# Side-chain replacements in an antibody Fv against a bacterial pyrophosphokinase

The target was 2-amino-4-hydroxy-6-hydroxymethyldihydropteridine pyrophosphokinase from Hallella bergensis.

Target sequence: MNKYSVILCLGSNVDQADHIDYARRILSERFDNVRLTRNLWTEPVGPSPARYLNCLAAFDTKLSYSDLNSMLKGIEREMGRNAEDKAEHLVKIDIDILKYDHTPYHLQDWERSYVKQLMKEIRGNYNS

Starting Fv, numbered sequentially along each chain: VH: QVQLQQPGAELVKPGASVKLSCKASGYTFTKNYIHWVKQRPGRGLEWIGRINPGYDFIKYNEKFKSKATLTVDKPSSTAYMQLSSLTSEDSAVYYCARIGQKVDRPDAYWGQGTTLTVSS VL: QAVVTQESALTTSPGETVTLTCRSSTGAINGSNLFNWVQEKPDHLFTGLIGGTSNREPGVPARFSGSLIGDKAALTITGAQTEDEAIYFCALLGVEYSVFGGGTKLTVL

Structure prediction before any mutation:
Amino acid sequence: MNKYSVILCLGSNVDQADHIDYARRILSERFDNVRLTRNLWTEPVGPSPARYLNCLAAFDTKLSYSDLNSMLKGIEREMGRNAEDKAEHLVKIDIDILKYDHTPYHLQDWERSYVKQLMKEIRGNYNS
Amino acid sequence: QVQLQQPGAELVKPGASVKLSCKASGYTFTKNYIHWVKQRPGRGLEWIGRINPGYDFIKYNEKFKSKATLTVDKPSSTAYMQLSSLTSEDSAVYYCARIGQKVDRPDAYWGQGTTLTVSS
Amino acid sequence: QAVVTQESALTTSPGETVTLTCRSSTGAINGSNLFNWVQEKPDHLFTGLIGGTSNREPGVPARFSGSLIGDKAALTITGAQTEDEAIYFCALLGVEYSVFGGGTKLTVL
Repeated sequence: MNKYSVILCLGSNVDQADHIDYARRILSERFDNVRLTRNLWTEPVGPSPARYLNCLAAFDTKLSYSDLNSMLKGIEREMGRNAEDKAEHLVKIDIDILKYDHTPYHLQDWERSYVKQLMKEIRGNYNS
Repeated sequence: QVQLQQPGAELVKPGASVKLSCKASGYTFTKNYIHWVKQRPGRGLEWIGRINPGYDFIKYNEKFKSKATLTVDKPSSTAYMQLSSLTSEDSAVYYCARIGQKVDRPDAYWGQGTTLTVSS
Repeated sequence: QAVVTQESALTTSPGETVTLTCRSSTGAINGSNLFNWVQEKPDHLFTGLIGGTSNREPGVPARFSGSLIGDKAALTITGAQTEDEAIYFCALLGVEYSVFGGGTKLTVL
């Protein structure tokens, strides 16, 4: 069965450490051999009332892009993401696919300093 | 062979508490969730909650939060569910199950259940 | 809390194809929830059949398959056999909650 390499970006601007730690745990429970970076604080872009805490996760999966994305959005909803929080620019958890197999996504995010820093921890010098 | 061993029956009086056991073997106890499930005739299965034996990571069905307490004993590879303030509504068969959370490789193993009878 | 709905009973015959369905009250079945199908036979014998919505568990006969049909999970038995007479439960395994359906009694005549 073919597996596809995946890189995710996790972010939170409310109860940030707790939400990030919980999401990291969920991913480690759902997938084998999840590689997790350290967490990095970033200043908000746009109207966020608080700083973001971010990390990257990398793993392999048999899931299609569409099924993986649906599962990640479901995790966001179960962790309490709702319209009221969105209206207040609160993000309990955001989980985005930055790369699936050989295809990058969210191309502007790849240009951000924190992504570049954390990507060094994911790149093959630490894992094969 | 993965096995979950439960006592066959428990008889208890209303108002008491009981601690149901689930002894696991054949796998790494601390790396897999144990779920607890209630079955009454004609009422299907009710999920009570789950516990990760490697962490104190527990989730409860809201309906059971004030009734059930999940714990583990790592040295004996045994999961426990304590049910408090027993009533006749608690008479049921209770299962423990190791239900894998891995998306790409599912596996589920069930205990044979403990029949709990709450009777004066 | 989600409510998971299944047919209460279905009847089929040996050699026929039968499909059992499972629907969640709270939304799409292909979200964060992992779908499992479990078979209960007499003497409280529970056997996992399908996990991760479509992945057959080891040792489960090939006639059992799992799928999504619209916003429902489905268990299909292609070429039903008399020993397939049982109660079939689906379970939604989420991150905050899990829930079982009421079960489908399958009769094979």

All structures and binding effects described here were computed, not measured.

## The heavy- and light-chain binding loops

The variant with heavy-chain p.Phe57Trp and light-chain p.Leu34Arg was predicted to be a poorer binder than the starting design, which remained the baseline. In CDR-H2, Phe57 had rested against target Tyr22 and Arg25, whereas tryptophan kept only Tyr22. In CDR-L1, arginine preserved leucine's contact with target Arg30 but brought like charges together. The pose shifted, possibly through repulsion, added bulk or both.

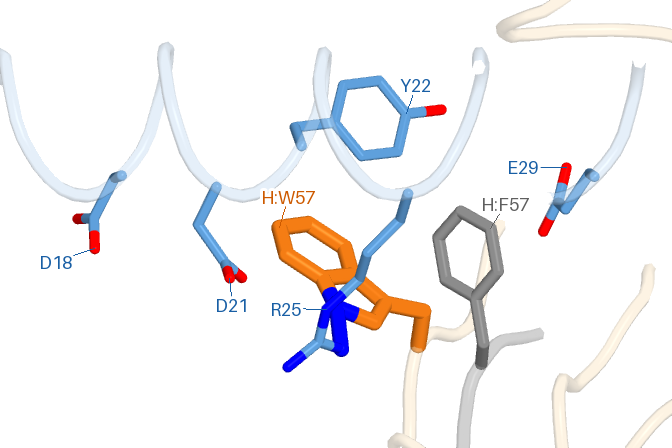
Heavy-chain p.Phe57Trp, with the old side chain gray, the new one orange, and target residues including Tyr22 and Arg25 blue. Each close-up shows one of several predicted models, with close polar atoms joined by dashes; only those that persist from model to model count as bonds in the text.

Heavy-chain p.Asp104Leu with light-chain p.Leu93Trp gave a far weaker predicted hit and was discarded. Asp104 in CDR-H3 had hydrogen-bonded to target Thr61 and the Lys62 backbone, which a leucine side chain cannot do. Leu93 in CDR-L3 had only grazed target Arg30. The variant could not be placed reliably, so its new contacts were unknown.

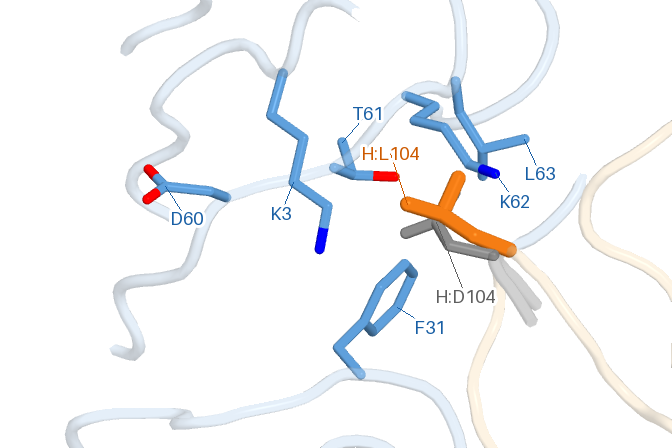
Heavy-chain p.Asp104Leu, laid onto the earlier pose near target Thr61, Lys62 and Leu63.

The Fv carrying heavy-chain p.Asn52Thr and p.Asp104Ile greatly underperformed the baseline in predicted binding, again with an uncertain pose. Asn52 in CDR-H2 had made only marginal contact with target Glu29. Removing the polar side chain of heavy-chain Asp104 seemed the likelier cause, although neither replacement was tested alone.

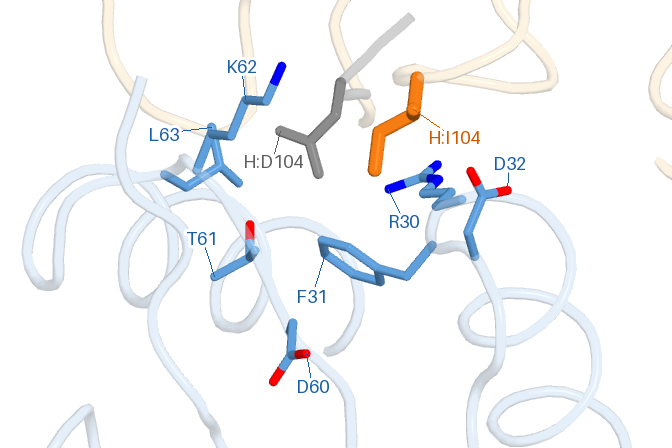
Heavy-chain p.Asp104Ile near target Asp32, Thr61 and Lys62.

With light-chain p.Glu96Ser and p.Tyr97Ala, the modelled complex appeared less stable than the baseline. Both original CDR-L3 residues had lain against target Glu78, and Glu96 had also hydrogen-bonded to target Tyr22. Serine scarcely reached Glu78 and alanine made no lasting contact, suggesting that the shorter side chains left this helical surface poorly covered.

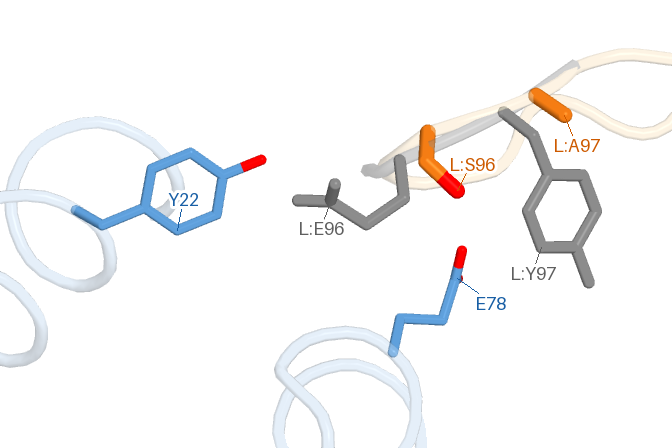
Light-chain p.Glu96Ser and p.Tyr97Ala near target Tyr22 and Glu78.

The variant with heavy-chain p.Gln101Asn and light-chain p.Leu34Trp behaved as a severely compromised binder in the predictions. Gln101 in CDR-H3 had brushed target Glu29 and Arg30, and light-chain Leu34 had leaned on that arginine. Tryptophan may have crowded the site, but no dependable pose emerged to support this explanation.

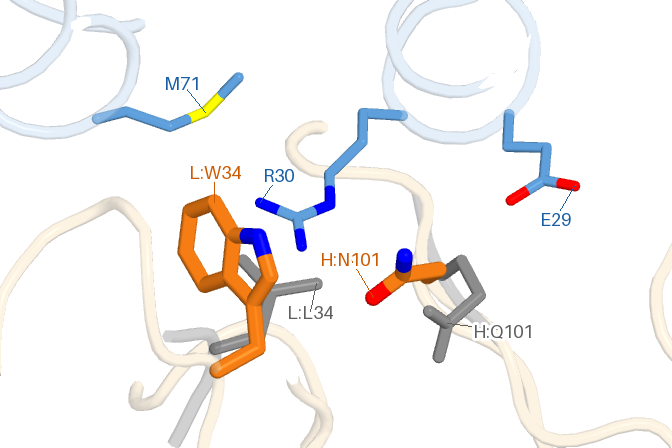
Light-chain p.Leu34Trp and heavy-chain p.Gln101Asn near target Glu29, Arg30 and Met71.

## Around target Glu29

Heavy-chain p.Tyr33Thr with p.Phe57Tyr gave a stronger predicted hit, which became the baseline. Tyr57 kept the ring contacts with target Tyr22 and Arg25 and added a hydrogen bond to target Asp21. In CDR-H1, Thr33 gave up tyrosine's hydrogen bond to target Glu29, which instead formed a salt bridge with heavy-chain Arg50 and a hydrogen bond, through its backbone, with heavy-chain Lys102. The smaller residue may have made room for these neighbours, but either replacement could have supplied the gain.

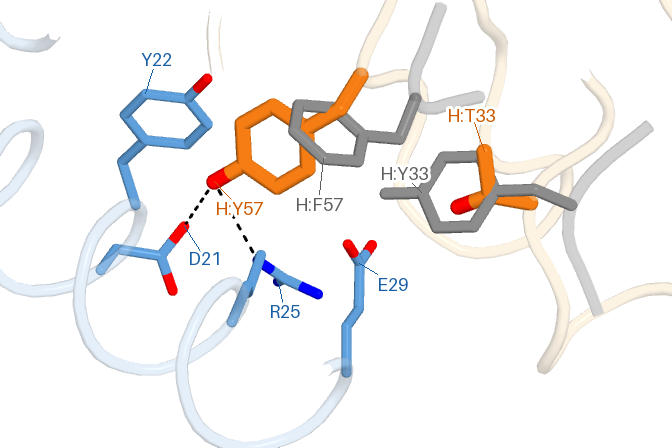
Heavy-chain p.Phe57Tyr and p.Tyr33Thr near target Asp21, Tyr22, Arg25 and Glu29.

The Fv carrying heavy-chain p.Gln101His and light-chain p.Asn55Gly underperformed this new baseline in predicted binding. Histidine pressed more closely against target Glu29 than glutamine had, while heavy-chain Arg105 lost its packing against target Asp32. Light-chain position 55, in CDR-L2, had no persistent target contact before or after. These small differences did not clearly explain the decline.

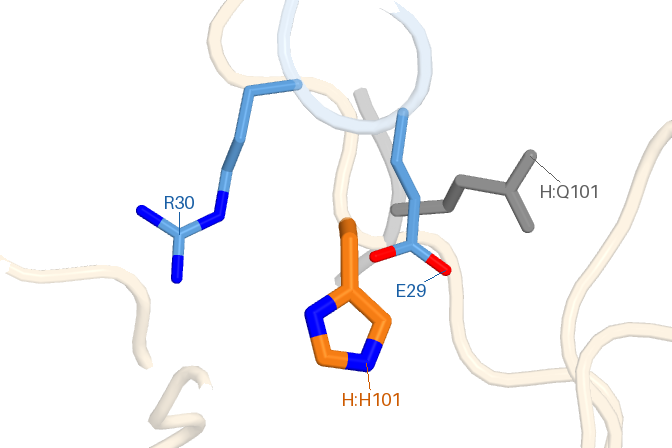
Heavy-chain p.Gln101His near target Glu29 and Arg30.

With heavy-chain p.Thr33Tyr and p.Asp104Ser, the modelled complex appeared less stable than the baseline. The restored tyrosine regained its hydrogen bond to target Glu29, and the heavy-chain Arg50 salt bridge disappeared. Serine bonded to target Asp32 but abandoned aspartate's network with Thr61 and Lys62. Polarity alone seemed insufficient to hold that network, although the reversion may also have contributed to the loss.

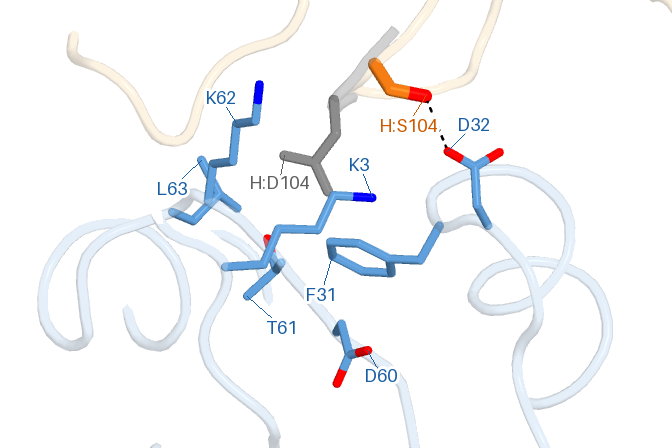
Heavy-chain p.Asp104Ser near target Asp32, Thr61 and Lys62.

## The light-chain side of the interface

The variant with light-chain p.Asn55Thr and p.Leu93Phe was predicted to be roughly equivalent to the baseline and was not adopted. Thr55 stayed clear of the target, and Phe93, like leucine, only skimmed target Arg30. Both replacements appeared too peripheral to matter much.

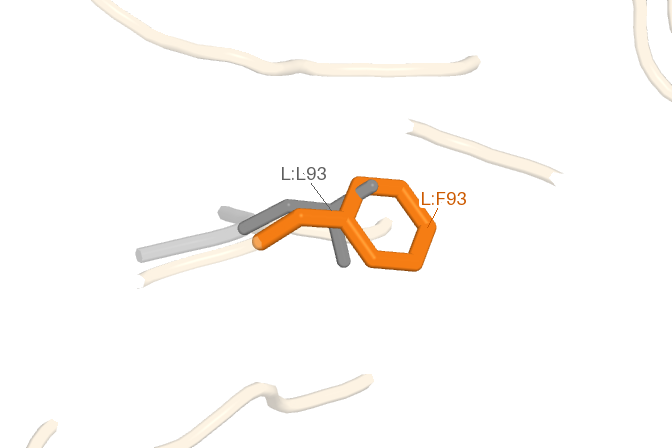
Light-chain p.Leu93Phe, with no target residue close enough to be drawn.

Heavy-chain p.Lys59Arg with light-chain p.Gly31Arg gave a comparable predicted hit, leaving the baseline unchanged. In CDR-H2, Arg59 added a hydrogen bond to the contact lysine had made with target Tyr22. In CDR-L1, Arg31 reached loosely toward target Leu63, Asp67 and Met71, where glycine had made no regular contact. The extra interactions brought no evident net benefit.

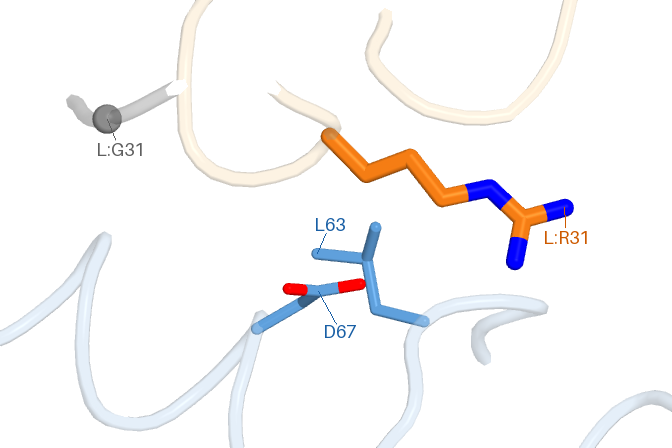
Light-chain p.Gly31Arg near target Leu63 and Asp67, with the old binder laid onto the new pose.

The Fv carrying light-chain p.Val95Glu and p.Glu96Lys underperformed the baseline in predicted binding. Glu95 retained valine's contacts with target Ile26 and Glu78 and hydrogen-bonded to Tyr22, but placed a negative charge near target Glu29. Lys96 bonded to the target's Glu78 backbone and lost Tyr22. The hydrogen bonds from the CDR-L3 backbone to Glu78 also vanished, so both charge repulsion and an altered loop fit were plausible causes.

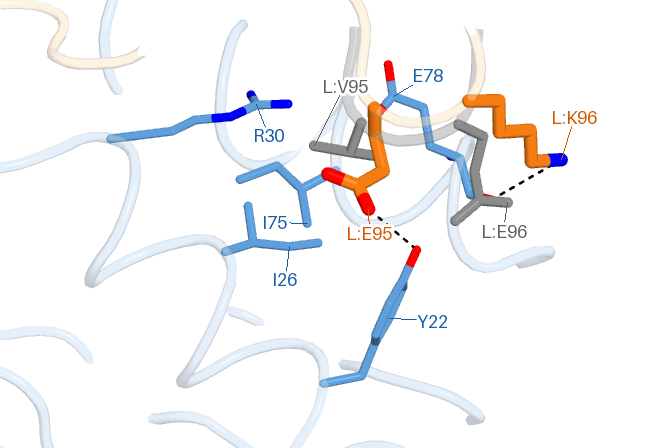
Light-chain p.Val95Glu and p.Glu96Lys near target Tyr22, Ile26 and Glu78.

With light-chain p.Asn30His and p.Gly31Leu, the modelled complex appeared about as stable as the baseline, which was retained. Neither original residue had engaged the target consistently. Histidine now grazed target Arg77, and leucine grazed Ser70 and Met71. Among the contacts lost was the salt bridge from heavy-chain Arg50 to target Glu29, suggesting that it was not indispensable.

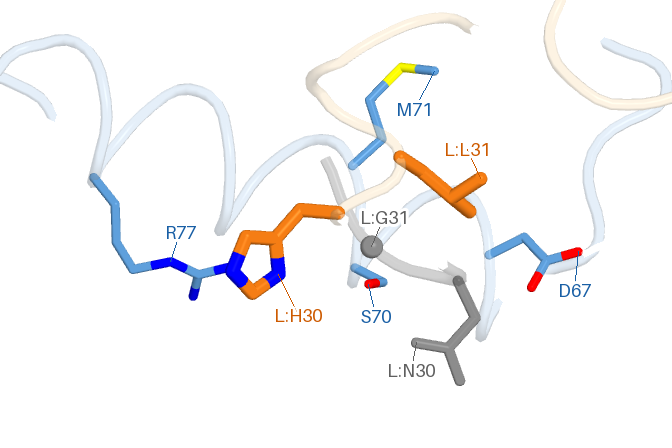
Light-chain p.Gly31Leu and p.Asn30His near target Ser70, Met71 and Arg77.

## CDR-H3 and its neighbouring loops

The variant with heavy-chain p.Asp104Asn and light-chain p.Ser32Thr was predicted to be a severely compromised binder. Asparagine, although close to aspartate in shape, lost target Thr61 and Lys62 and only brushed Asp32. Heavy-chain Lys102 and Arg105 also lost their packing against that target aspartate. Light-chain Thr32 kept serine's contact with target Met71 and added Asp67. Together with the earlier variants, this suggested a need for the carboxylate at heavy-chain position 104, without excluding a cost from threonine.

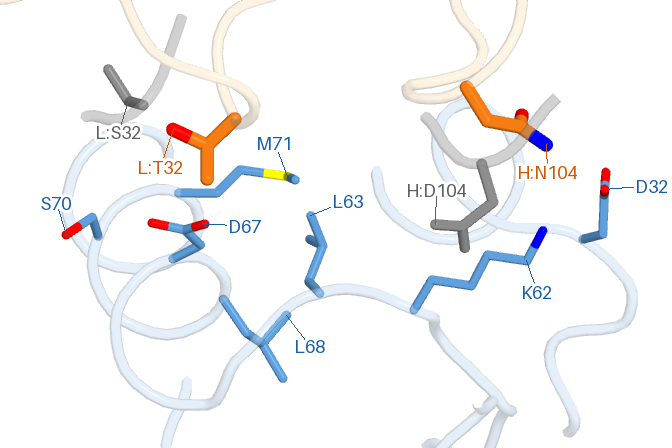
Heavy-chain p.Asp104Asn and light-chain p.Ser32Thr near target Asp32, Lys62, Asp67 and Met71.

Heavy-chain p.Gln101Met with light-chain p.Ser32Gly gave a stronger predicted hit and became the baseline. Methionine settled against target Glu29, which glutamine had only skimmed. Histidine had done likewise in a poorer variant, so that contact alone was an unlikely explanation. Glycine loosened serine's contact with target Met71, while light-chain Asn30 gained a hydrogen bond to target Ser70 and the light-chain Gly31 backbone bonded to target Asp67. Removing the side chain may have let CDR-L1 fit better, though the replacements were not separated.

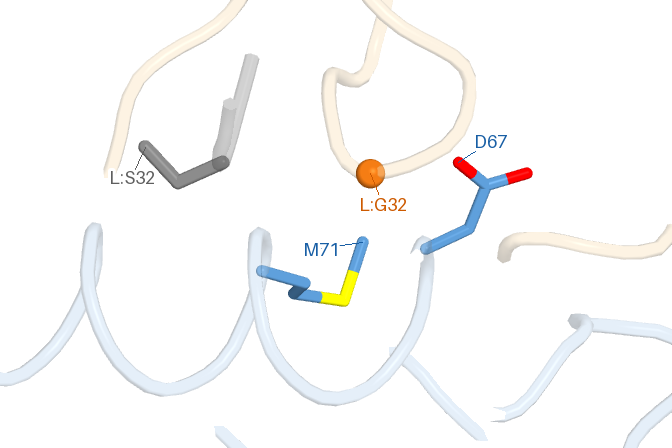
Light-chain p.Ser32Gly near target Asp67 and Met71, with the old binder laid onto the new pose.

The Fv carrying heavy-chain p.Val103Pro and p.Arg105Lys outperformed that baseline in predicted binding and replaced it. Proline, which lacks a backbone NH, gave up valine's backbone hydrogen bond with target Arg30. It nestled against that residue instead and kept the hydrophobic contacts with target Phe31, Leu63 and Met71. Lys105 preserved the salt bridge to target Asp32. A stiffer CDR-H3 may have outweighed hydrogen bonds lost here and elsewhere, but lysine could have shared the credit.

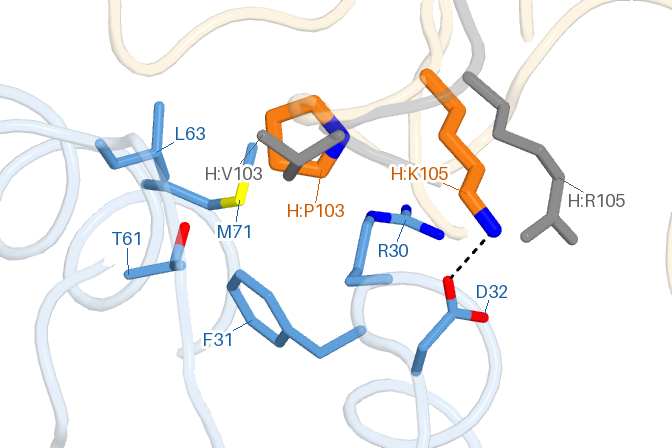
Heavy-chain p.Val103Pro and p.Arg105Lys near target Arg30, Phe31, Asp32, Leu63 and Met71.

With heavy-chain p.Tyr57Phe and p.Lys102Leu, the modelled complex appeared less stable than the baseline. Phenylalanine met target Tyr22, Arg25 and Glu29 just as tyrosine had. Leucine lay against target Arg30 and Phe31 but could not reproduce lysine's salt bridge to Asp32 or its hydrogen bonds to the Ser28 and Glu29 backbone. Losing a charged amine at the end of this target helix was the likelier cost.

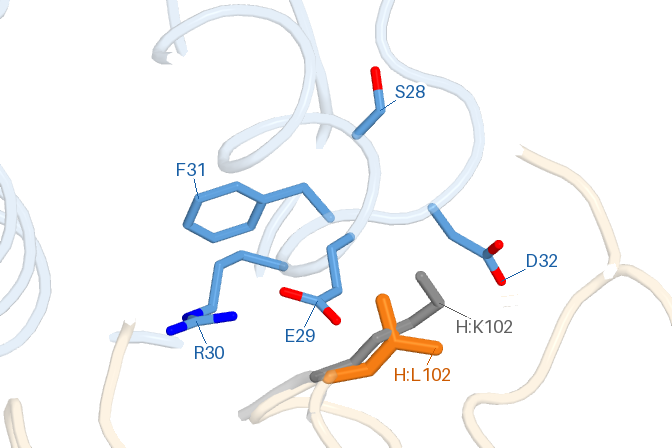
Heavy-chain p.Lys102Leu near target Ser28, Glu29 and Asp32.

The variant with heavy-chain p.Gly54Arg and p.Tyr57Phe was predicted to bind about as well as the baseline and was not adopted. Position 54 in CDR-H2 formed no lasting target contact with either residue. Phe57 kept target Tyr22 and Glu29 and exchanged Arg25 for Ile26. The tyrosine hydroxyl thus seemed dispensable in this background, further implicating heavy-chain p.Lys102Leu in the preceding decline.

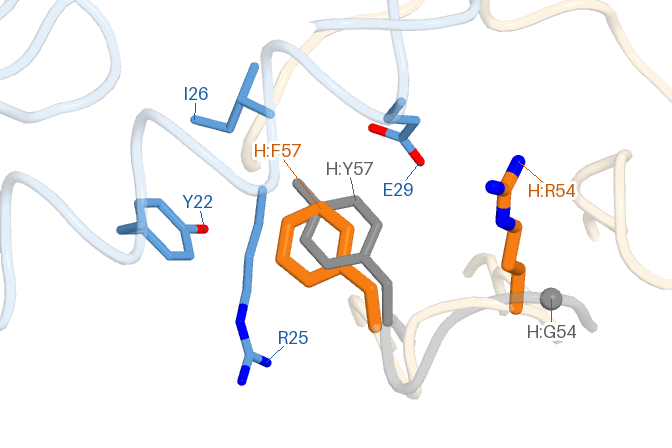
Heavy-chain p.Tyr57Phe and p.Gly54Arg, with target Tyr22, Arg25, Ile26 and Glu29.

## The interface as a whole

The best design combined heavy-chain p.Tyr33Thr, p.Phe57Tyr, p.Gln101Met, p.Val103Pro and p.Arg105Lys with light-chain p.Ser32Gly. It was predicted to bind far better than the starting Fv, with a confidently modelled interface.

Final sequence: VH: QVQLQQPGAELVKPGASVKLSCKASGYTFTKNTIHWVKQRPGRGLEWIGRINPGYDYIKYNEKFKSKATLTVDKPSSTAYMQLSSLTSEDSAVYYCARIGMKPDKPDAYWGQGTTLTVSS VL: QAVVTQESALTTSPGETVTLTCRSSTGAINGGNLFNWVQEKPDHLFTGLIGGTSNREPGVPARFSGSLIGDKAALTITGAQTEDEAIYFCALLGVEYSVFGGGTKLTVL

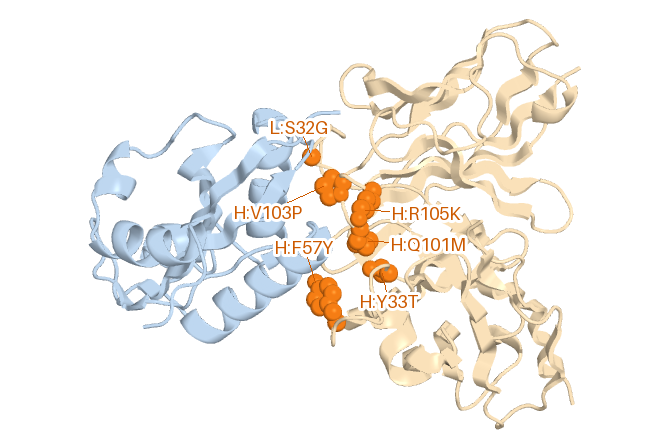
The final complex, with the target pale blue, the binder pale orange, and side chains that differ from the start as orange spheres.

Because replacements came in pairs, preferences at single positions remained inferences. In the heavy chain, the predictions favored a compact nonpolar residue flanked by charges in CDR-H3. Pro103 covered target Phe31, Leu63 and Met71, Lys102 and a positive residue at 105 paired with target Asp32, and Asp104 bonded to target Thr61 and Lys62. Along the target helix bearing Tyr22 and Glu29, they favored phenylalanine or tyrosine at heavy-chain position 57, together with a small Thr33 and a flexible Met101.

In the light chain, the predictions favored glycine at position 32, a moderately sized Leu34 against target Arg30, a nonpolar Val95 against target Ile26 and Ile75, and Glu96 within hydrogen-bonding reach of target Tyr22. Glancing contacts added at the rim offered little. The predictions disfavored variants that replaced heavy-chain Asp104 or Lys102, shortened light-chain Glu96 and Tyr97, put bulk or positive charge at light-chain position 34, or brought negative charge toward target Glu29.